# Binding of a nanobody to the Addiction module component from *Hydrotalea*

Target, Addiction module component: MSLFTEETLILYLYQETEPKLTREIEAALEDDIFLQEKLKMLQRSIKQLERLKNQSKLPREESVKSILAYAKKHAKK

Starting binder, a nanobody: QVQLVESGGGLVQAGGSLRLSCAASGFSSDVWRMEWYRQAPGKEREGVAAIDLIGHGTRYADSVKGRFTISRDNAKNTVYLQMNSLKPEDTAVYYCNVLGIDNGGRIRPYWGQGTQVTVSA

In silico complex, binder last:
């Protein structure tokens, strides 16, 4: 139902979304199975990317970009 | 069912220390993040400290930096908040917040019932 960008969802996982947007995402999680699955996929991608980097303390913008690239690459597999 | 068991609150004199614990259970796999929030009477709930699942990232409210330390035990899905140099301004109900995947496969935030911390002058 609600359409959130992958960037927005990554920011949510890092607790960087504005309070109003946070509430909207959390409300949508109650009823939107596709949002649920997307958020879980992004969470897994973040975990895998962080393990591979070991030392990665990338700036927020670099981290978001890297996560999205990783998720797109592995979703095709 | 998901359960969040908070403990460690109480009454303490200014300058004292407390350690809060929140044990999370009922999750099917990893807990992505664990956090402490607090709410003082007449104020909005505010974030105090956060730690991610991997344990490499922590965040603190400016008002508690240098005094509070968040940590976690991933094997027990338990988060701790070490509170040192407590001030009357730290008086609040402290809430554990956990974002994770429950046994039904849903990812969502869960909240504890809160534990009272009271710091007397």
């Amino acid at each position: 139902m609600s359409l959130f960008t992958e960037e927005t969802l990554i920011l949510y996982l890092y607790q960087e979304t504005e309070p109003k947007l946070t509430r909207e995402i959390e409300a949508a999680l109650e009823d939107d199975i596709f949002l649920q699955e997307k958020l879980k996929m992004l969470q897994r991608s973040i975990k895998q990317l962080e393990r591979l980097k070991n030392q990665s303390k990338l700036p927020r913008e670099e981290s978001v970009k890297s996560i999205l690239a990783y998720a797109k690459k592995h979703a095709k597999k | 069912q998901v359960q969040l068991v908070e403990s460690g609150g109480g009454l303490v004199q200014a300058g004292g220390s407390l350690r809060l614990s929140c044990a999370a259970s009922g999750f099917s796999s990893d807990v992505w993040r664990m956090e402490w929030y607090r709410q003082a009477p007449g104020k909005e709930r505010e974030g105090v400290a956060a730690i991610d699942l991997i344990g490499h990232g922590t965040r603190y409210a400016d008002s508690v930096k240098g005094r509070f330390t968040i940590s976690r035990d991933n094997a027990k899905n338990t988060v701790y908040l070490q509170m040192n140099s407590l001030k009357p301004e730290d008086t609040a109900v402290y809430y554990c917040n956990v974002l994770g995947i429950d046994n039904g496969g849903r990812i969502r935030p869960y909240w504890g019932q809160g534990t009272q911390v009271t710091v007397s002058a």

Every structure and every change in binding reported here was computed by a predictive model; none was measured in the laboratory.

## CDR2 at Q15 and CDR3 at K40

The first mutant, A50S/I101E/I107V, changed one CDR2 residue and two in CDR3. In the starting binder, A50 made only slight contact with the target's Q15. I101 lay against the target's K40, and I107 packed on Q36, L39 and K40 while its backbone H-bonded to Q36. The combination was predicted to be beneficial and became the running best. S50 now H-bonded to Q15, and E101 kept its packing on K40 and added a salt bridge to it. V107 held the backbone H-bond and its contacts with Q36 and K40, but not L39. The new pairing of opposite charges at K40 probably helped, although the three swaps were not separated.

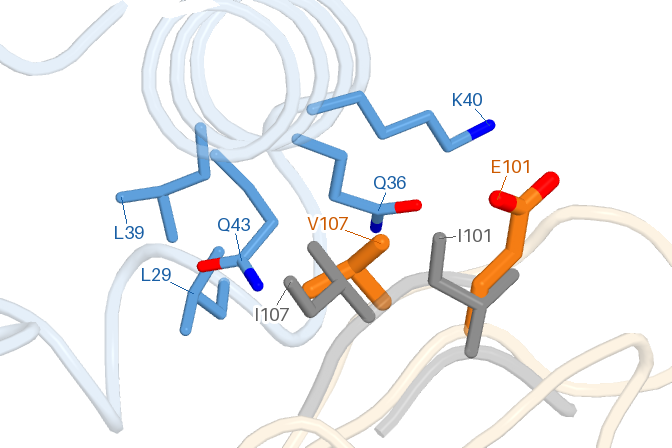
I107V and I101E near target residues Q36, L39 and K40, with the old side chains in gray, the new ones in orange and the target in blue. Each close-up shows one of several predicted models, with close polar atoms joined by dashes; the discussion ignores those that don't recur across predictions.

The next mutant was D52F/E101S/P109R. The binder's D52, in CDR2, made only marginal contact with the target's Y14. In CDR3, E101 held its salt bridge to K40, and P109 packed on the target's E26. Computed binding went down sharply, so the running best stayed as it was. The model did not settle on a reliable placement for the new side chains, so no new contacts can be described. One likely factor is E101S, which removed the negative charge facing K40.

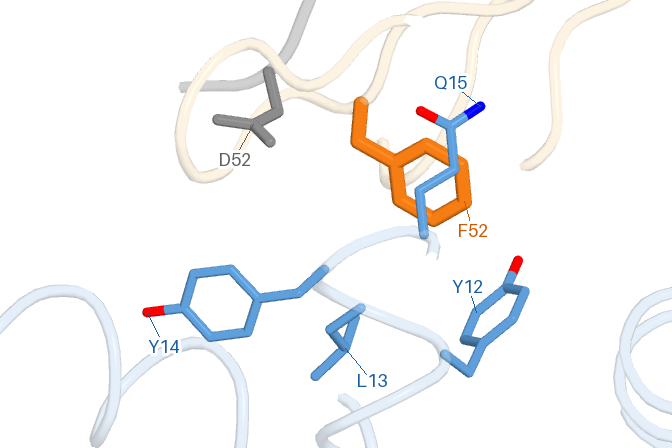
D52F near target residues Y12, L13, Y14 and Q15.

D52L/G55L/G105A put greasier side chains at three positions. D52 and G55, both in CDR2, just grazed the target's Y14, while G105 in CDR3 used its backbone to H-bond to K40. A large loss was predicted, and the mutant was dropped. Its interface was not resolved with any confidence. Two of the swaps placed side chains where glycine has none, so crowding is a plausible cause.

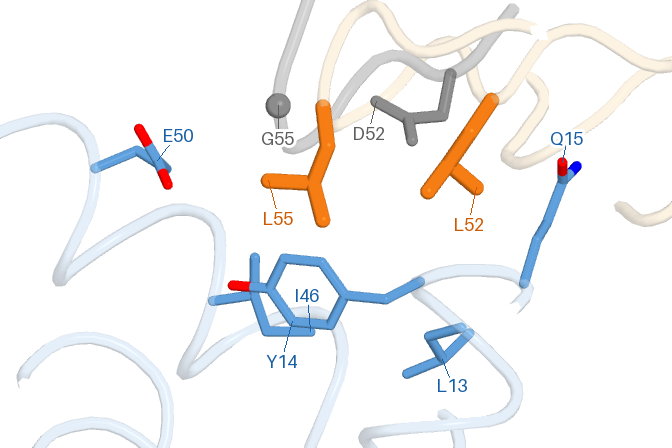
G55L and D52L near target residues L13, Y14, Q15, I46 and E50.

## CDR2 and the Y12 side of CDR3

S50R/L53E/L99P came next. The binder's S50 H-bonded to the target's Q15, its CDR2 neighbor L53 lightly touched E50, and L99 in CDR3 packed on Y12. The set was predicted to be strongly deleterious and was not kept. The model gave no dependable view of the altered contacts. L53E may have contributed, since it set a negative charge near the target's own negative E50.

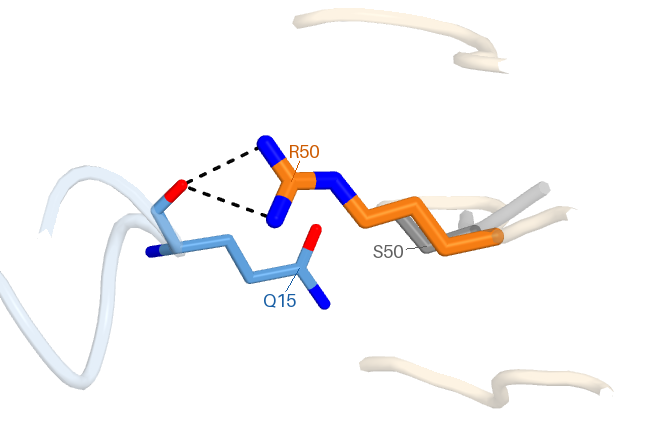
S50R near target residue Q15.

G55R/L99R placed two arginines, one in each of the same loops. G55 had only brushed the target's Y14, and L99 had packed on Y12. Here too computed binding fell a long way, leaving the running best in place. Where the arginines would sit remained uncertain. At position 99, a charged side chain probably suited the aromatic Y12 less well than greasy leucine, but G55R was changed at the same time.

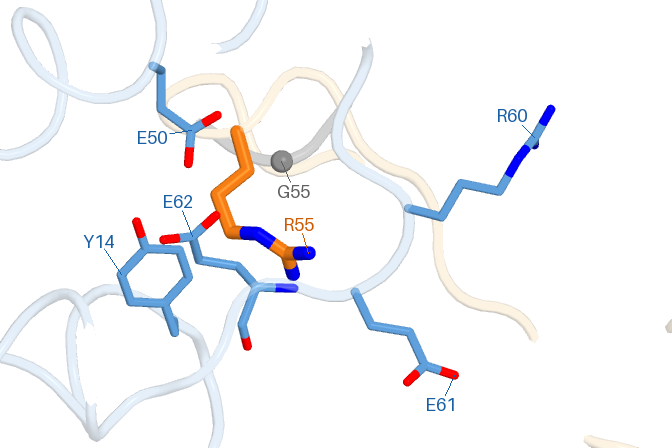
G55R near target residues Y14, E50, R60, E61 and E62.

E101D/R108L altered both charged partners in CDR3. E101 was salt-bridged to the target's K40, and R108 to its E30. The prediction was a heavy loss, and neither swap was carried forward. No trustworthy contacts emerged for D101 or L108. The simplest inference is that leucine, having no charge, could not replace arginine opposite E30.

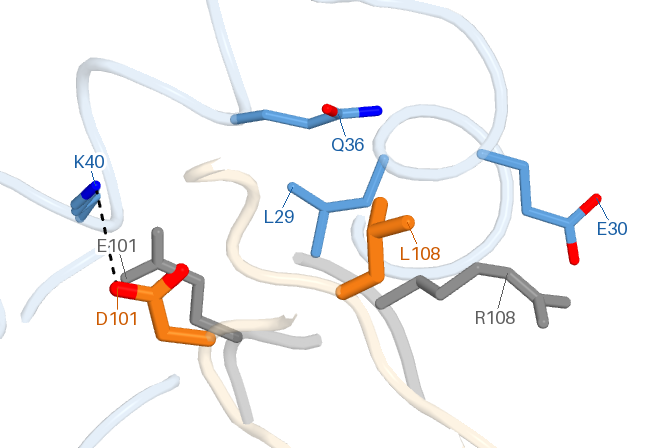
R108L and E101D near target residues L29, E30, Q36 and K40.

D52Y/L53K/G105Q spanned CDR2 and CDR3. D52 and L53 made faint contact with the target's Y14 and E50 respectively, and G105 supplied its backbone H-bond to K40. This mutant was predicted to be far worse than the running best, which was retained. Its binding arrangement was left unclear. K53 offered a charge opposite to that of E50, yet any benefit did not show; the added bulk of Q105 may have been part of the problem.

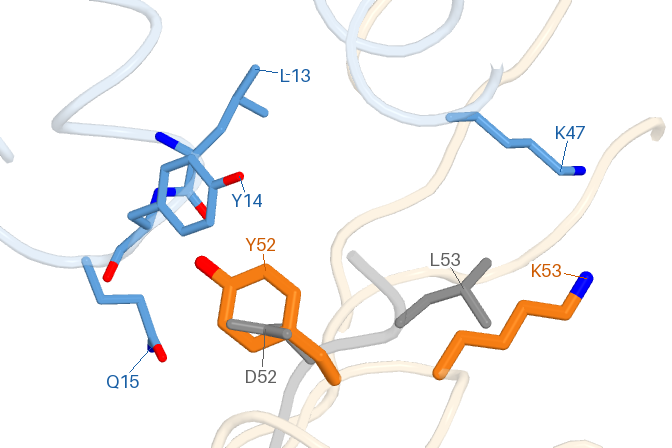
D52Y and L53K, laid onto the earlier design's pose, near target residues L13, Y14, Q15 and K47.

## CDR2 at Q15, I46 and E50

S50I/I54V changed two CDR2 residues. S50 H-bonded to the target's Q15, and I54 packed on Y14, Q43 and I46. The pair brought a predicted gain and became the new running best. I50 gave up the H-bond but packed on Q15, while V54 packed on E50 instead of its former partners. Nearby, the binder's L53 gained packing on I46, and R59 gained an H-bond to the backbone of Q15. R59 lost its packing on E16, and H56 its H-bond to E50. Greater greasy contact from I50 is one possible reason, though the two swaps cannot be credited separately.

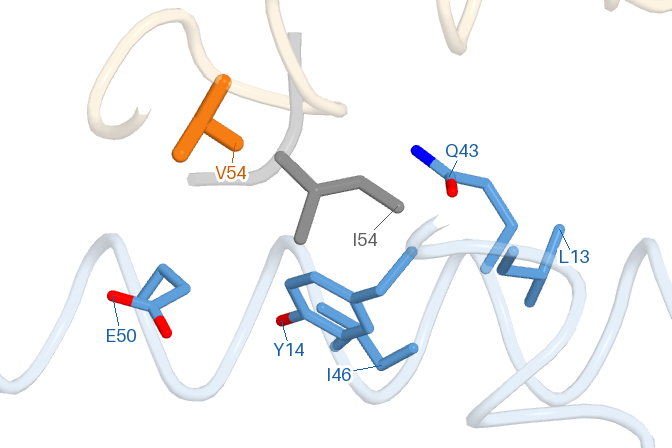
I54V near target residues L13, Y14, Q43, I46 and E50.

I50Y/D52S/G105P was built on that design. I50 packed on the target's Q15, D52 still had only slight contact with Y14, and the backbone of G105 H-bonded to K40. Computed binding dropped steeply, and the running best was unchanged. The new side chains had no well-defined position. Tyrosine is larger and more polar than isoleucine, which may have suited position 50 poorly, but the other swaps could also have been responsible.

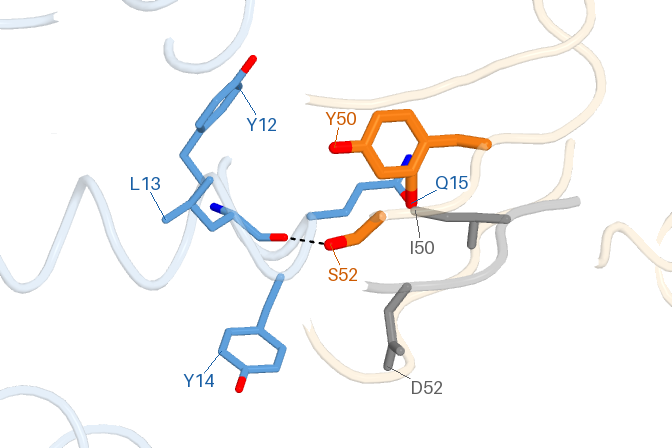
I50Y and D52S near target residues Y12, L13, Y14 and Q15.

L99W/E101Q returned to CDR3. L99 packed on the target's Y12, and E101 packed on K40 with a salt bridge. The outcome was a large predicted loss, so both original residues were kept. The contacts of W99 and Q101 could not be read reliably. Glutamine is close to glutamate in size but uncharged, so losing the attraction to K40 is a reasonable explanation.

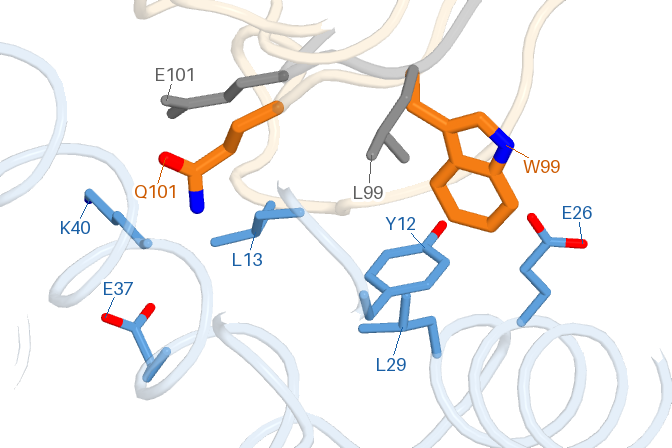
L99W and E101Q near target residues Y12, L13, E26, L29, E37 and K40.

## CDR3 at Q36 and K40

L53S/V107A trimmed one side chain in CDR2 and one in CDR3. L53 now packed on the target's Q43 and I46. V107 packed on Q36 and K40, with its backbone H-bonded to Q36. The mutant was predicted to be strongly deleterious and was set aside. No firm picture of its contacts was available. Both new residues are smaller, so lost packing probably mattered.

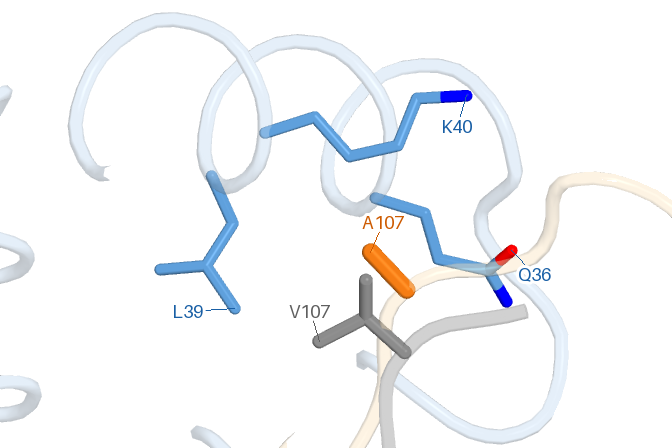
V107A near target residues Q36, L39 and K40.

L53I/V54R/V107K changed the same two positions and the one between them in the interface, V54, which packed on the target's E50. L53 and V107 had the contacts just described. Predicted binding was much weaker, and the running best remained. The model left the new side chains without a convincing location. V107K set a positive charge beside the target's positive K40, a likely source of repulsion.

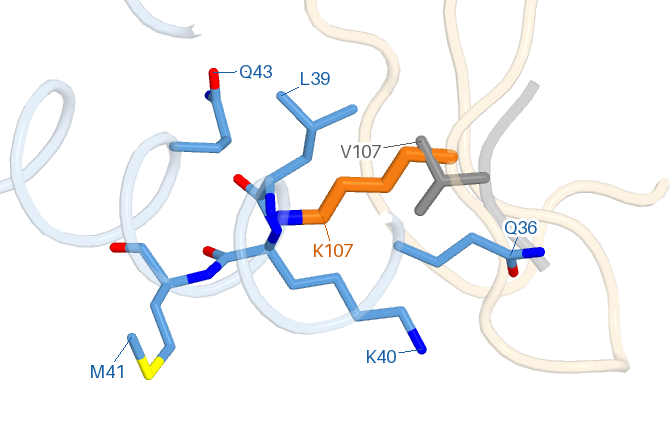
V107K, laid onto the earlier design's pose, near target residues Q36, L39, K40, M41 and Q43.

G105Q/V107S/P109F made three swaps along CDR3. The backbones of G105 and V107 H-bonded to the target's K40 and Q36, V107 also packed on Q36 and K40, and P109 packed on E26. A severe loss was computed, and none of the three was adopted. The resulting contacts could not be assigned. Serine is smaller and more polar than valine, so weaker packing at position 107 may have contributed.

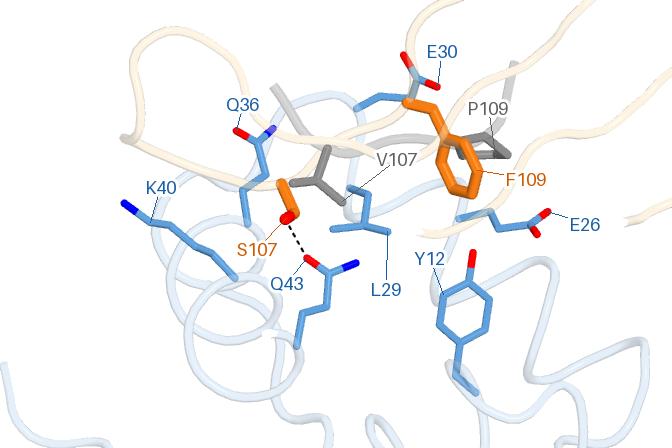
V107S and P109F near target residues Y12, E26, L29, E30, Q36, K40 and Q43.

## CDR3 between K40 and E26

G105T/P109S was a smaller change to the same loop. G105 gave a backbone H-bond to the target's K40, and P109 packed on E26. The pair was predicted to be deleterious, a plain loss but not a drastic one, and it did not replace the running best. T105 preserved the backbone H-bond, and S109 added an H-bond to E26 while still packing there. Elsewhere, the binder's E101 lost its salt bridge to K40, and L53 lost its packing on I46. The missing charge pair may have outweighed the new H-bond.

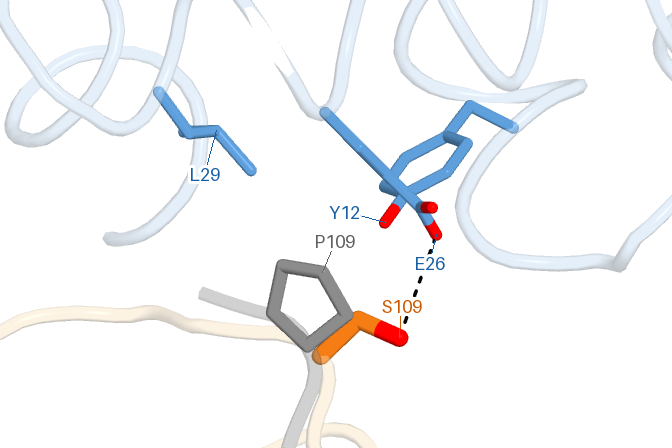
P109S near target residues Y12, E26 and L29.

G105W/R106K/V107N changed three consecutive CDR3 residues. G105 and V107 held their backbone H-bonds to the target's K40 and Q36, V107 packed on Q36 and K40, and the side chain of R106 H-bonded to the backbone of E30. Computed binding collapsed relative to the running best, which was kept. How the altered loop would meet the target was unresolved. Tryptophan is far bulkier than glycine, so crowding at position 105 is a fair inference.

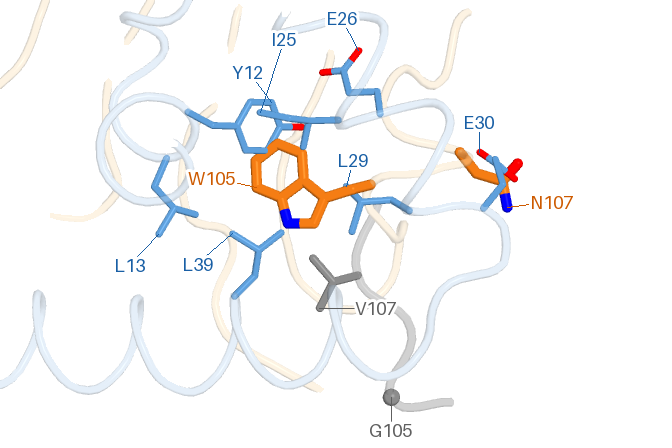
G105W and V107N, laid onto the earlier design's pose, near target residues Y12, L13, E26, L29, E30 and L39.

## CDR2 at Y14 with CDR3 at Q36

V54L/E101D joined a larger CDR2 side chain to a shorter acid in CDR3. V54 packed on the target's E50; E101 packed on K40 and formed a salt bridge with it. The mutant was predicted to be much worse, and the running best stood. L54 packed on L13, Y14 and I46, and D101 retained both contacts with K40. The binder's R33, H56 and R59 also gained contacts, while Y37 lost an H-bond to Q15 and L53 its packing on I46. These changes do not explain so large a loss.

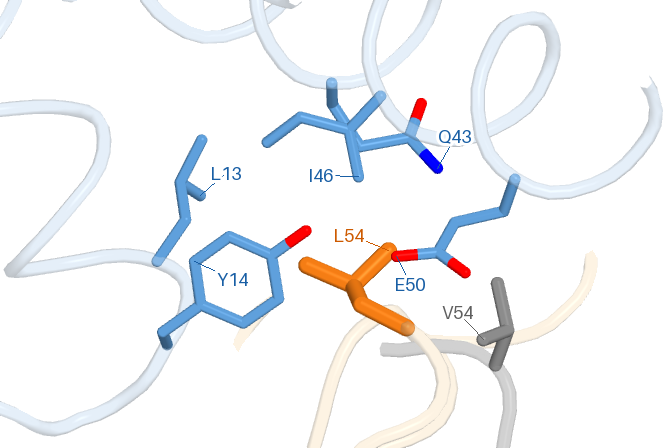
V54L near target residues L13, Y14, Q43, I46 and E50.

D52N/V107I made two conservative swaps. D52 barely reached the target's Y14, and V107 packed on Q36 and K40 with its backbone H-bond to Q36. Even so, a large drop in binding was predicted, and neither swap was retained. N52 and I107 reproduced the contacts of the residues they replaced. V54 gained packing on I46 and K47, while L53 lost I46 and E101 lost its packing on K40. The contacts offer no clear account of the size of the drop.

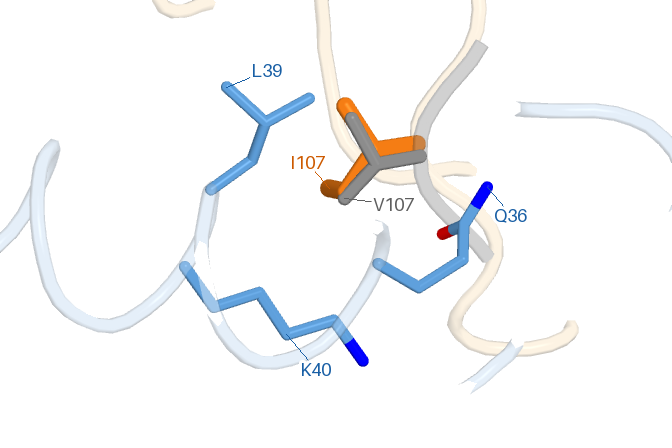
V107I near target residues Q36, L39 and K40.

D30E/I50F paired a CDR1 swap with one in CDR2. D30 was just within reach of the target's K47, and I50 packed on Q15. The result was predicted to be neutral, and the running best was not replaced. E30 formed a salt bridge with K47, and F50 packed on both Y14 and Q15. However, the binder's D52 now lay close to the target's E50, and L53 exchanged I46 for K47. The repulsion between those two negative charges may have offset the gains.

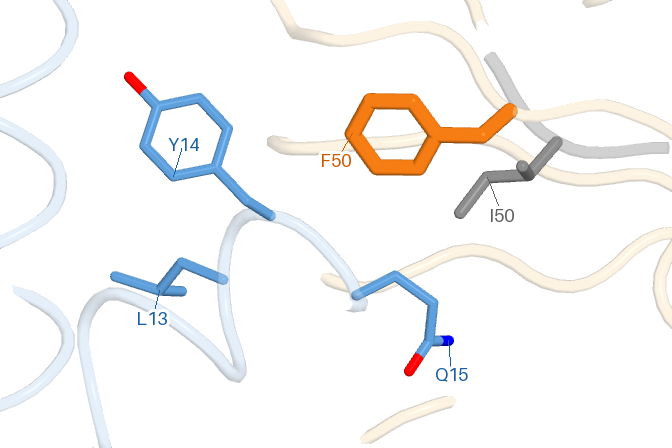
I50F near target residues L13, Y14 and Q15.

D52V/V107Y again changed CDR2 and CDR3 together. D52 had little contact with the target's Y14, and V107 packed on Q36 and K40 with its backbone H-bonded to Q36. Computed binding went up, and this mutant became the running best. V52 packed on Y14. Y107 kept the backbone H-bond, added an H-bond to Q43, and packed on L13, Q36, L39, K40 and Q43. The binder's W32 gained an H-bond to the backbone of L13. Tyrosine's large aromatic side chain probably provided much of the added contact, but D52V was not tested alone.

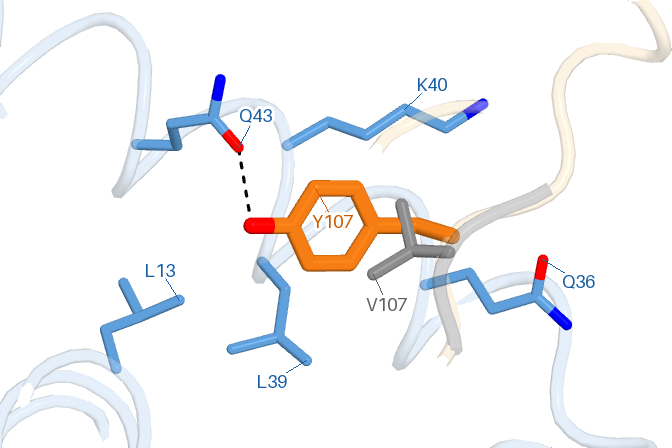
V107Y near target residues L13, Q36, L39, K40 and Q43.

## The final complex

That last mutant was the overall best, with a large predicted improvement over the starting binder. It differed by A50I, D52V, I54V, I101E and I107Y.

Final binder: QVQLVESGGGLVQAGGSLRLSCAASGFSSDVWRMEWYRQAPGKEREGVAIIVLVGHGTRYADSVKGRFTISRDNAKNTVYLQMNSLKPEDTAVYYCNVLGEDNGGRYRPYWGQGTQVTVSA

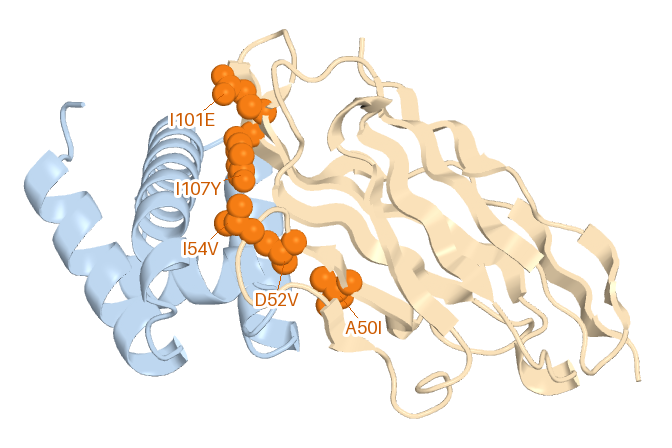
The whole final complex, with the target in pale blue, the binder in pale orange and the side chains that differ from the start as orange spheres.

## What this target favors in a binder

The predictions favor a binder whose CDR3 matches the target's charges. An acid at position 101 faced K40, and glutamate was the best choice tried; serine, glutamine and aspartate all appeared in losing mutants, always with other swaps. R108 paired with the target's E30, and its one replacement, uncharged leucine, was also in a losing mutant.

Position 107 favored a broad aromatic side chain that could cover L13, L39 and K40 while reaching Q36 and Q43. Tyrosine did so in the best design, whereas alanine, serine, asparagine, lysine and a return to isoleucine did not improve the prediction. Beside it, G105 is best left as glycine: every replacement came with a loss, the mildest with threonine. L99 against Y12 and P109 against E26 are also best kept, though no swap there was tested alone.

In CDR2, the predictions favored isoleucine at position 50 against Q15, with phenylalanine about equal when paired with D30E; arginine and tyrosine came with large losses. Valine at 52 and 54 was part of the best design. Larger greasy residues at these positions did not help in the combinations tried. L53 is worth keeping, and G55 should not be exchanged for leucine or arginine without a separate test.

In CDR1, W32, R33 and E35 were never varied, but they held L13, Y12 and Q15 in the final model and are sensible to preserve. The main things to avoid are positive charge beside K40, loss of the acid that faces it, and bulk at G105.